# Mutating a minibinder against ribosomal silencing factor RsfS

The target was RsfS, a bacterial protein that binds the large ribosomal subunit and keeps it from joining the small one. The site combined a hydrophobic patch, spread over helices and strands, with charged residues around its edges.

Target sequence: MCTALRASSDKKALDIVVLDLREVATFTDYFMITSGTNQRQVQAIADEVVEQLKKEGTRAARVEGYKTAEWILVDYGDFVVHVFEEKARRFYDLERLWRDAARVPLPTDLADESESSLRRRQS

Starting binder, 85 residues: SEEELSEEEVERIVEEMVRLVKERMPELSEEEIEEFREVAEAMGSSPELHHILIKFKEQIKEGEARSAYRKIIYMKDAALGLKRR

This is the structural model for those sequences.
């Protein structure tokens, strides 16, 4: 999962959130949720995640929604990566749906970058 | 609003979604289909999820059935949790 976080950050993914589902779901342990500003960036984020995890020997069980890039879902079994286009993130609002899940703090070096990104959030 | 559905509308939508998923994804077992039905029904019982349920029905009709099916299954425990009370 740390590899997915770093890959996303390297592609300037916005508002990276990790949800701990272990006490509220049975099908996976974690969600990573993030967004890109356009379809190309959404695809680029997903591509980088898949490539970097593949280099570690971790293969995605499924990739859904890649072509439209409104909501790309990458299923690794133990965690699921969600990359949204910004408007779609608000429409589906998984964070509200899963509001009972605990949020997982980002790794220390990514936490510093995430804090800067959050303070610079526009619109 | 157009996103608030009666119980009868929900039932029709869920039945249509199940029929289409069976047609488009014949590899699914009876247990997987029943799981899908249960989640879709739970989404229909939660008015805050009606707009999403409608969107998934449209995706299934437009040839995005596999993507919609997977996303609905990932909403299972959240949808069932909303029925908790």
């Amino acid at each position: 999962m740390c590899t997915a976080l770093r890959a996303s950050s390297d592609k300037k993914a916005l508002d990276i959130v990790v949800l701990d589902l272990r006490e509220v779901a049975t099908f996976t342990d974690y969600f990573m949720i993030t967004s890109g500003t356009n379809q190309r960036q959404v695809q680029a984020i997903a591509d980088e995640v898949v490539e970097q995890l593949k280099k570690e020997g971790t293969r995605a069980a499924r990739v859904e929604g890649y072509k439209t890039a409104e909501w790309i879902l990458v299923d690794y079994g133990d965690f699921v990566v969600h990359v949204f286009e910004e408007k779609a993130r608000r429409f589906y609002d998984l964070e509200r749906l899963w509001r009972d899940a605990a949020r997982v703090p980002l790794p220390t070096d990514l936490a510093d970058e995430s804090e800067s990104s959050l303070r610079r959030r526009q619109s | 609003s157009e996103e608030e559905l009666s119980e009868e509308e929900v039932e029709r939508i869920v039945e249509e979604m199940v029929r289409l998923v069976k047609e488009r994804m014949p590899e699914l077992s009876e247990e997987e289909i029943e799981e899908f039905r249960e989640v879709a029904e739970a989404m229909g019982s939660s008015p805050e999820l009606h707009h999403i349920l409608i969107k998934f029905k449209e995706q299934i009709k437009e040839g995005e059935a596999r993507s919609a099916y997977r996303k609905i299954i990932y909403m299972k425990d959240a949808a069932l949790g909303l029925k908790r009370r």

On the target, helical F91, Y92, L97 and W98 formed that patch along with strand residues W71 and L73 and loop residue F27. The binder met it with two helices. Helix 3 set H51, I52, K55, F56 and Q59 around target F91 and Y92, while helix 4 ran R70, K71, Y74, M75, D77 and A78 from the target's strands across to its L97 and W98.

All structures and binding effects here are a prediction model's estimates, and none was measured. Each round mutated the parent sequence, meaning the best design up to that point.

## Round 1: K71Y

As far as binding the target went, K71Y was predicted to be highly detrimental. Binder K71 had rested against target W71 and hydrogen-bonded to its backbone. With tyrosine, the binder could not be placed reliably, so there were no new contacts to read. Perhaps a rigid ring could not reproduce the reach of a slender, amine-tipped chain.

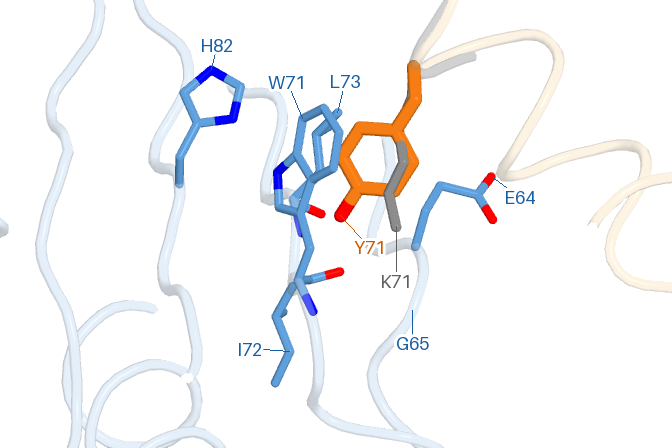
K71Y is overlaid on the earlier design's pose, with the old side chain gray, the new one orange and target residues, including W71 and L73, blue. Dashes in these pictures mark polar contacts in a single prediction; some don't hold up in repeat predictions, and the text doesn't count them.

## Round 2: K71L

Consider K71L: relative to the parent sequence, predicted affinity fell sharply. Again, no trustworthy binding arrangement emerged. Leucine is hydrophobic like the lysine stem, but its side chain cannot donate a hydrogen bond to the backbone of target W71. Together with K71Y, this suggested that nonpolar surface alone was not enough here.

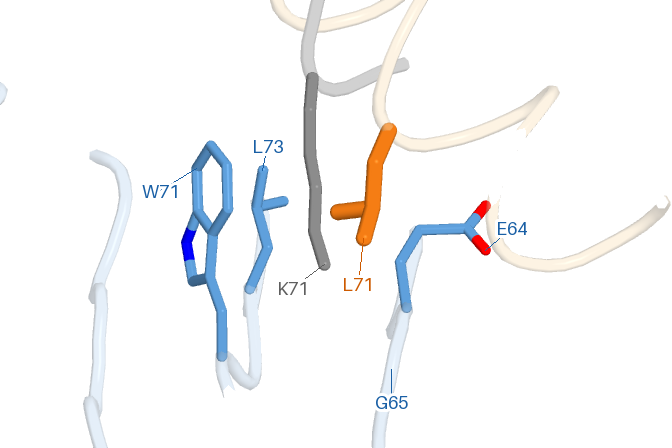
K71L is shown with target E64, G65, W71 and L73.

## Round 3: S46Y/I52V/K57Y

Computed against the parent sequence, S46Y/I52V/K57Y came out negative for binding. Binder positions 46, in a loop, and 57, in helix 3, had no lasting contact with the target before or after. Binder V52 still met target Y92, with one carbon fewer than isoleucine. Thinner packing was a possible cause, though this round could not separate the three mutations.

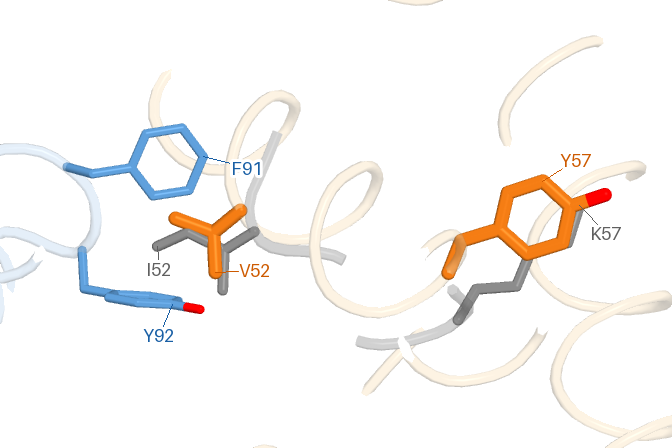
I52V and K57Y are shown with target F91 and Y92.

## Round 4: L49I/D77S/L82A

The L49I/D77S/L82A variant was modelled as a weaker binder than the parent sequence. Binder D77 had lain against target A25 and W98 and hydrogen-bonded to the T26 backbone, whereas the shorter serine kept only W98. Binder I49 merely grazed target L97, where leucine had packed, and A82 gave up faint contacts with target L97 and R99. A new contact between binder R84 and target V24 apparently did not cover these losses.

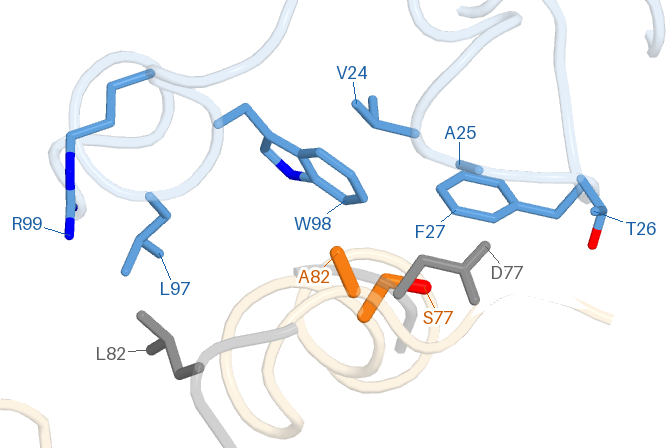
D77S and L82A are shown with target residues including A25, T26, L97 and W98.

## Round 5: S67F

For target binding, S67F was predicted to be very harmful. Binder S67, in helix 4, had just brushed target E64 and G65, and the mutant had no dependable placement on the target. A phenyl ring may have been too large for a spot so near the target's backbone.

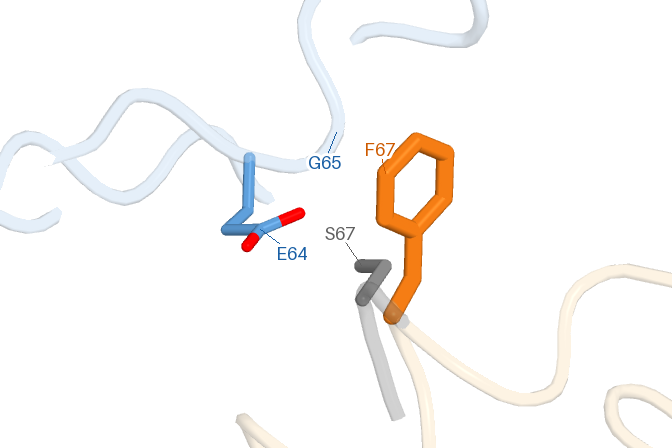
S67F is shown with target E64 and G65.

## Round 6: E3V

With E3V, predicted affinity rose relative to the parent sequence. Neither glutamate nor valine at this loop position near the binder's N-terminus held a contact with the target, so the contacts did not explain the gain. E3V was carried forward.

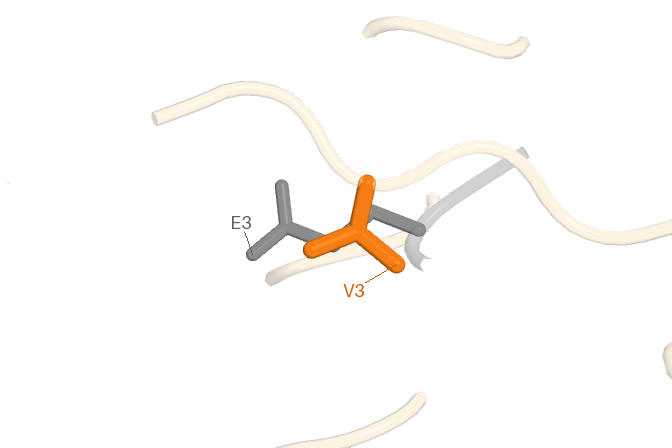
E3V is shown with no target residue near enough to draw.

## Round 7: E62R

The computed outcome of E62R was positive for binding. The glutamate in binder helix 3 had made no consistent contact, while arginine lightly touched target E70. Binder M75 also gained packing against target W71. Replacing a negative charge with a positive one near a target carboxylate plausibly helped, and E62R joined the parent sequence.

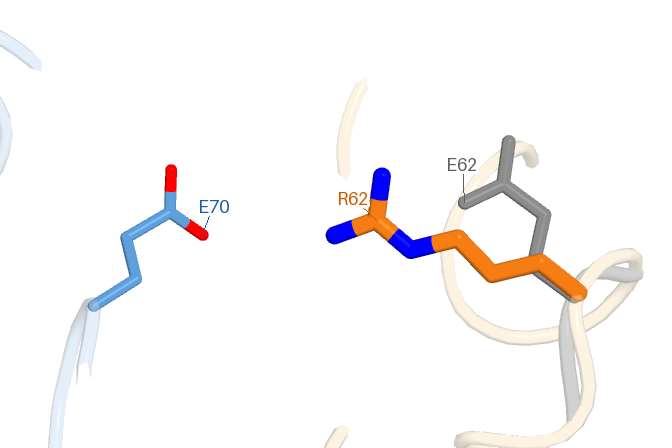
Binder E62R is shown with target E70.

## Round 8: D77E/A78Y/R84E

Built from that parent sequence, D77E/A78Y/R84E was predicted to be much the weaker binder. Binder E77 lay against target F27, abandoning aspartate's contacts with A25, W98 and the T26 backbone. Binder Y78 met target L97 and W98 as alanine had, but with far more bulk, and position 84 stayed unengaged.

Elsewhere, binder E48 lost a salt bridge to target R99, and binder F56 and K71 lost packing against target W71 and L73, respectively. Such scattered losses suggested a shifted binder, although no single mutation could be blamed.

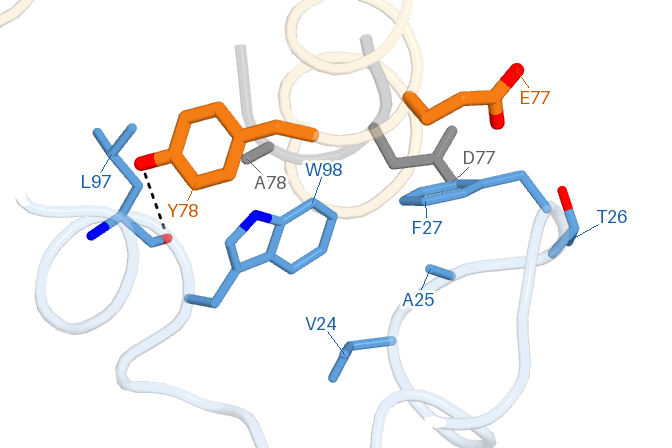
D77E and A78Y are shown with target residues including T26, F27, L97 and W98.

## Round 9: I52V

On its own, I52V was detrimental to predicted binding. Valine kept the contact with target Y92, but binder Y74 lost a hydrogen bond to target R62, and binder M75 came away from target W71. Removing one carbon from helix 3 may thus have altered how helix 4 sat.

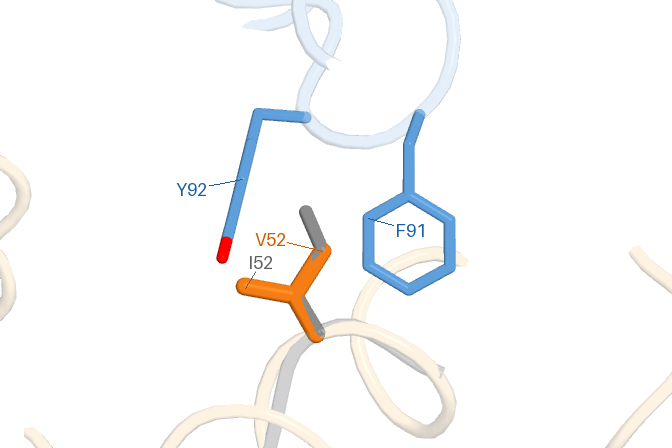
I52V is shown with target F91 and Y92.

## Round 10: K57L

Consider K57L: expected affinity was about level with the parent sequence. Neither side chain at this helix 3 position engaged the target, which fitted the indifference to losing a charge. The mutation was not kept.

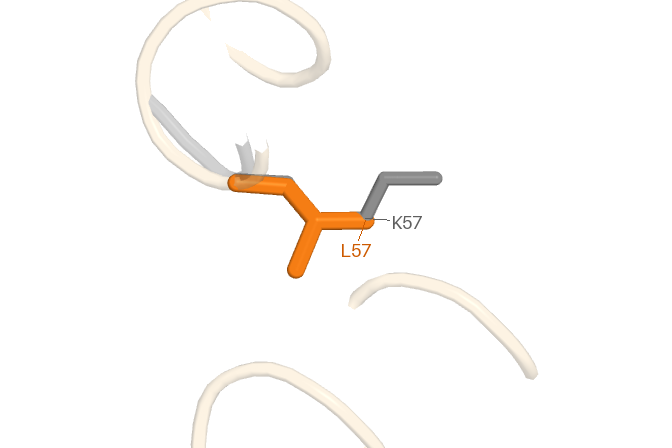
K57L is shown with no target residue within drawing range.

## Round 11: Y74I

Computed against the parent sequence, Y74I was essentially flat for binding. Binder Y74 had contacted target F27, L73, D75 and V80 and hydrogen-bonded to target R62 and D75. Isoleucine dropped those bonds and settled against target F27, W71 and L73. Hydrophobic packing seemed able to compensate, perhaps because interface hydrogen bonds partly just replace bonds to water. The parent sequence retained tyrosine.

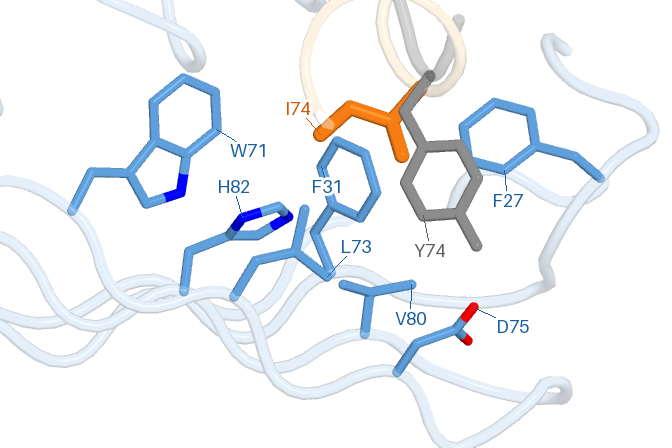
Y74I is shown with target residues including F27, W71, L73 and D75.

## Round 12: R62D

The R62D variant was modelled as the weaker binder. Binder R62 had skimmed target E70, and aspartate lost that contact. Arginine had now outperformed both acidic residues here, supporting the idea that positive charge suited this edge of the site.

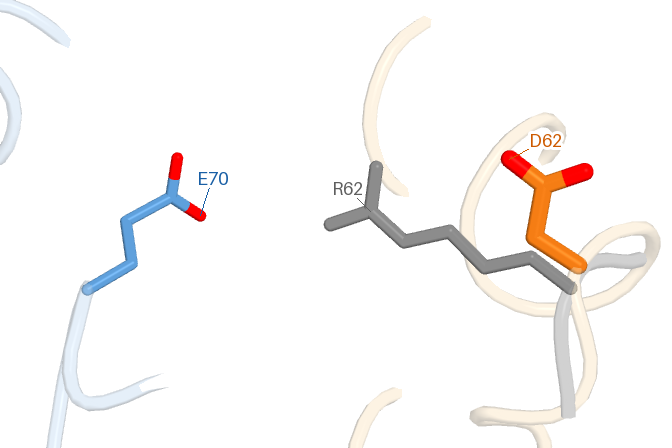
Binder R62D is shown with target E70.

## Round 13: R66K

As far as predicted binding went, R66K was detrimental. Both residues at this helix 4 position made only glancing contact with target E64, but the mutant lost the hydrogen bond from binder Y74 to target R62. Y74I had shed that bond without penalty, so the contacts gave no full explanation. Arginine's longer reach may have mattered.

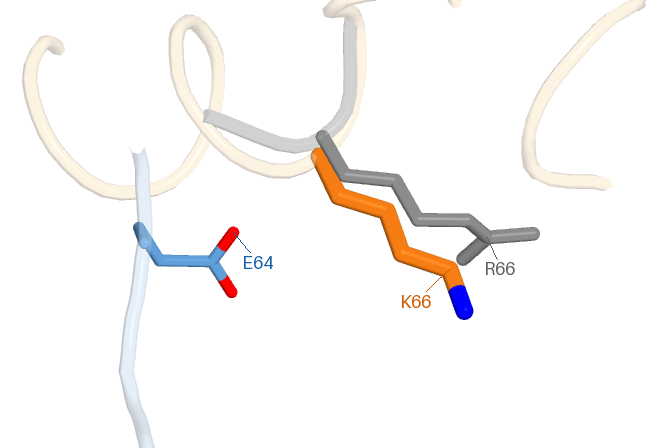
R66K is shown with target E64.

## Round 14: A79V

Relative to the parent sequence, A79V raised predicted affinity. Alanine in binder helix 4 had made no stable contact, whereas valine just reached target L97. A little extra nonpolar surface probably complemented the edge of the hydrophobic patch. A79V was carried forward alongside E3V and E62R.

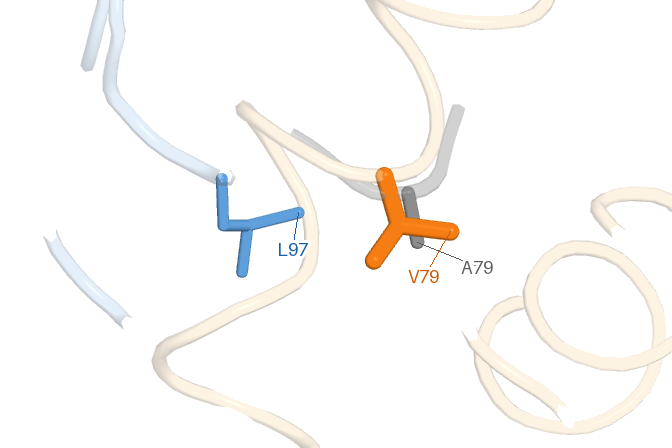
A79V is shown with target L97.

## Round 15: F56L

The computed outcome of F56L was strongly negative for binding. Binder F56 had spanned target W71 and Y92, linking the strand and helix portions of the site. Leucine only brushed Y92, and binder K71 also lost its packing against target L73. The broad phenyl ring was probably needed to reach both target aromatics.

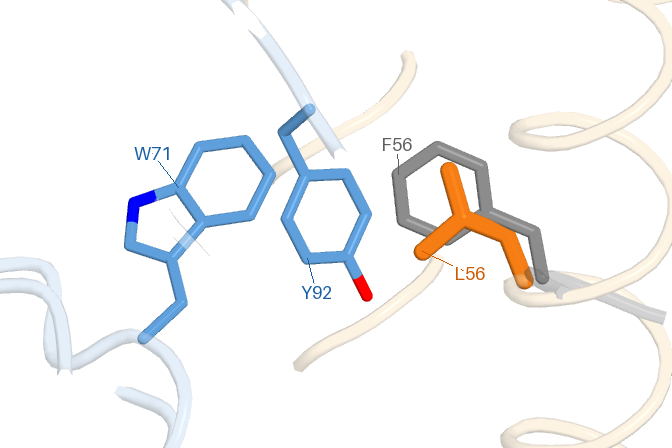
F56L is shown with target W71 and Y92.

## Round 16: R70E/Y74I/A78Y

The R70E/Y74I/A78Y variant was predicted to bind far more weakly than the parent sequence. Binder R70E turned a like-charge pairing with target R62 into a salt bridge, but created another like-charge pairing with target E64. Binder I74 contacted target F27, F31, L73 and H82 without tyrosine's hydrogen bonds, and binder Y78 remained against target L97 and W98. Binder D77 gained target F27, while binder M75 lost target W71 and binder R85 lost its salt bridge to target D100.

A78Y had now appeared in two large setbacks, making crowding there a reasonable suspicion, but it was never tested alone.

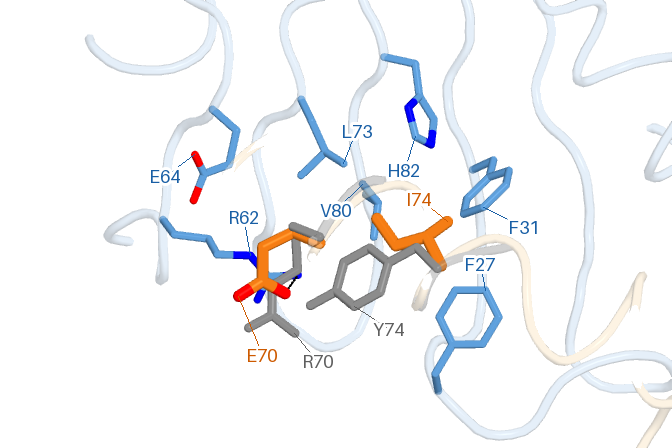
Y74I and R70E are shown with target residues including F27, R62, E64 and L73.

## Round 17: S46L/I52V/G81K

For binding the target, S46L/I52V/G81K was predicted to be beneficial. Binder G81 in helix 4 had offered no regular contact, while lysine lay against target D100 and formed a salt bridge with it. Binder position 46 remained unengaged, V52 stayed against target Y92, and L49 lost its packing against target L97.

Since I52V alone had hurt an earlier parent sequence, G81K was the likeliest source of the gain, perhaps also because lysine favors a helix more than glycine does. No variant isolated it, and all three mutations were kept.

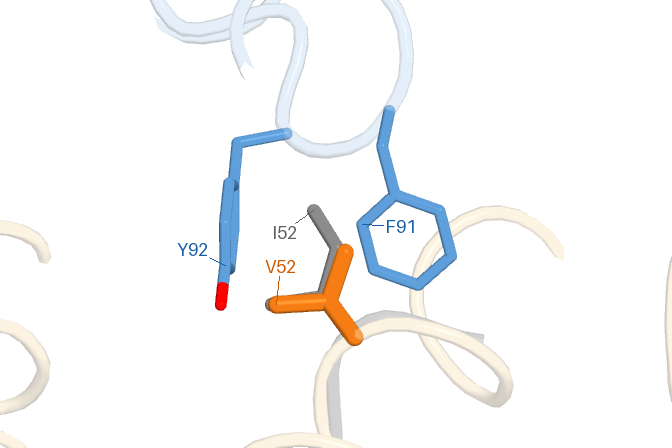
I52V is shown beside target F91 and Y92.

## The final design: E3V/S46L/I52V/E62R/A79V/G81K

That last variant was the best overall, with a confidently modelled interface and far better predicted binding than the starting design.

Final sequence: SEVELSEEEVERIVEEMVRLVKERMPELSEEEIEEFREVAEAMGSLPELHHVLIKFKEQIKRGEARSAYRKIIYMKDAVLKLKRR

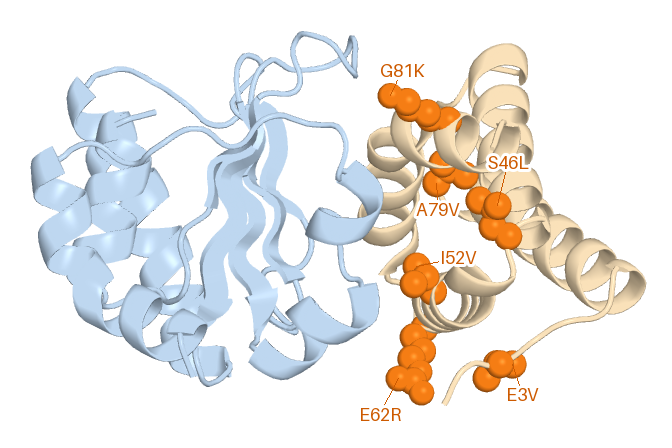
The final complex is shown with the target pale blue, the binder pale orange and side chains that differ from the start as orange spheres.

## What RsfS wanted from a binder

The predictions favored phenylalanine at binder position 56, spanning target W71 and Y92, and lysine at 71, bonding to the target W71 backbone. Binder H51, K55 and Q59 around target F91 and Y92, and binder M75 against target L97, also carried the interface but were never mutated. Binder position 74 accepted either tyrosine or isoleucine, while 52 preferred isoleucine when tested alone. Keeping binder D77 for its bond to target T26 and a small A78 against target L97 and W98 looked prudent, though that evidence came only from combined mutations.

Around the rim, the predictions favored positive side chains near target acids: binder R62 by E70, binder R66 by E64 and, less certainly, binder K81 by D100. They also preferred valine to alanine at binder position 79, beside target L97. They disfavored an acid at binder 62, a bulky ring at 67 and possibly 78, leucine at 56, and leucine or tyrosine in place of K71.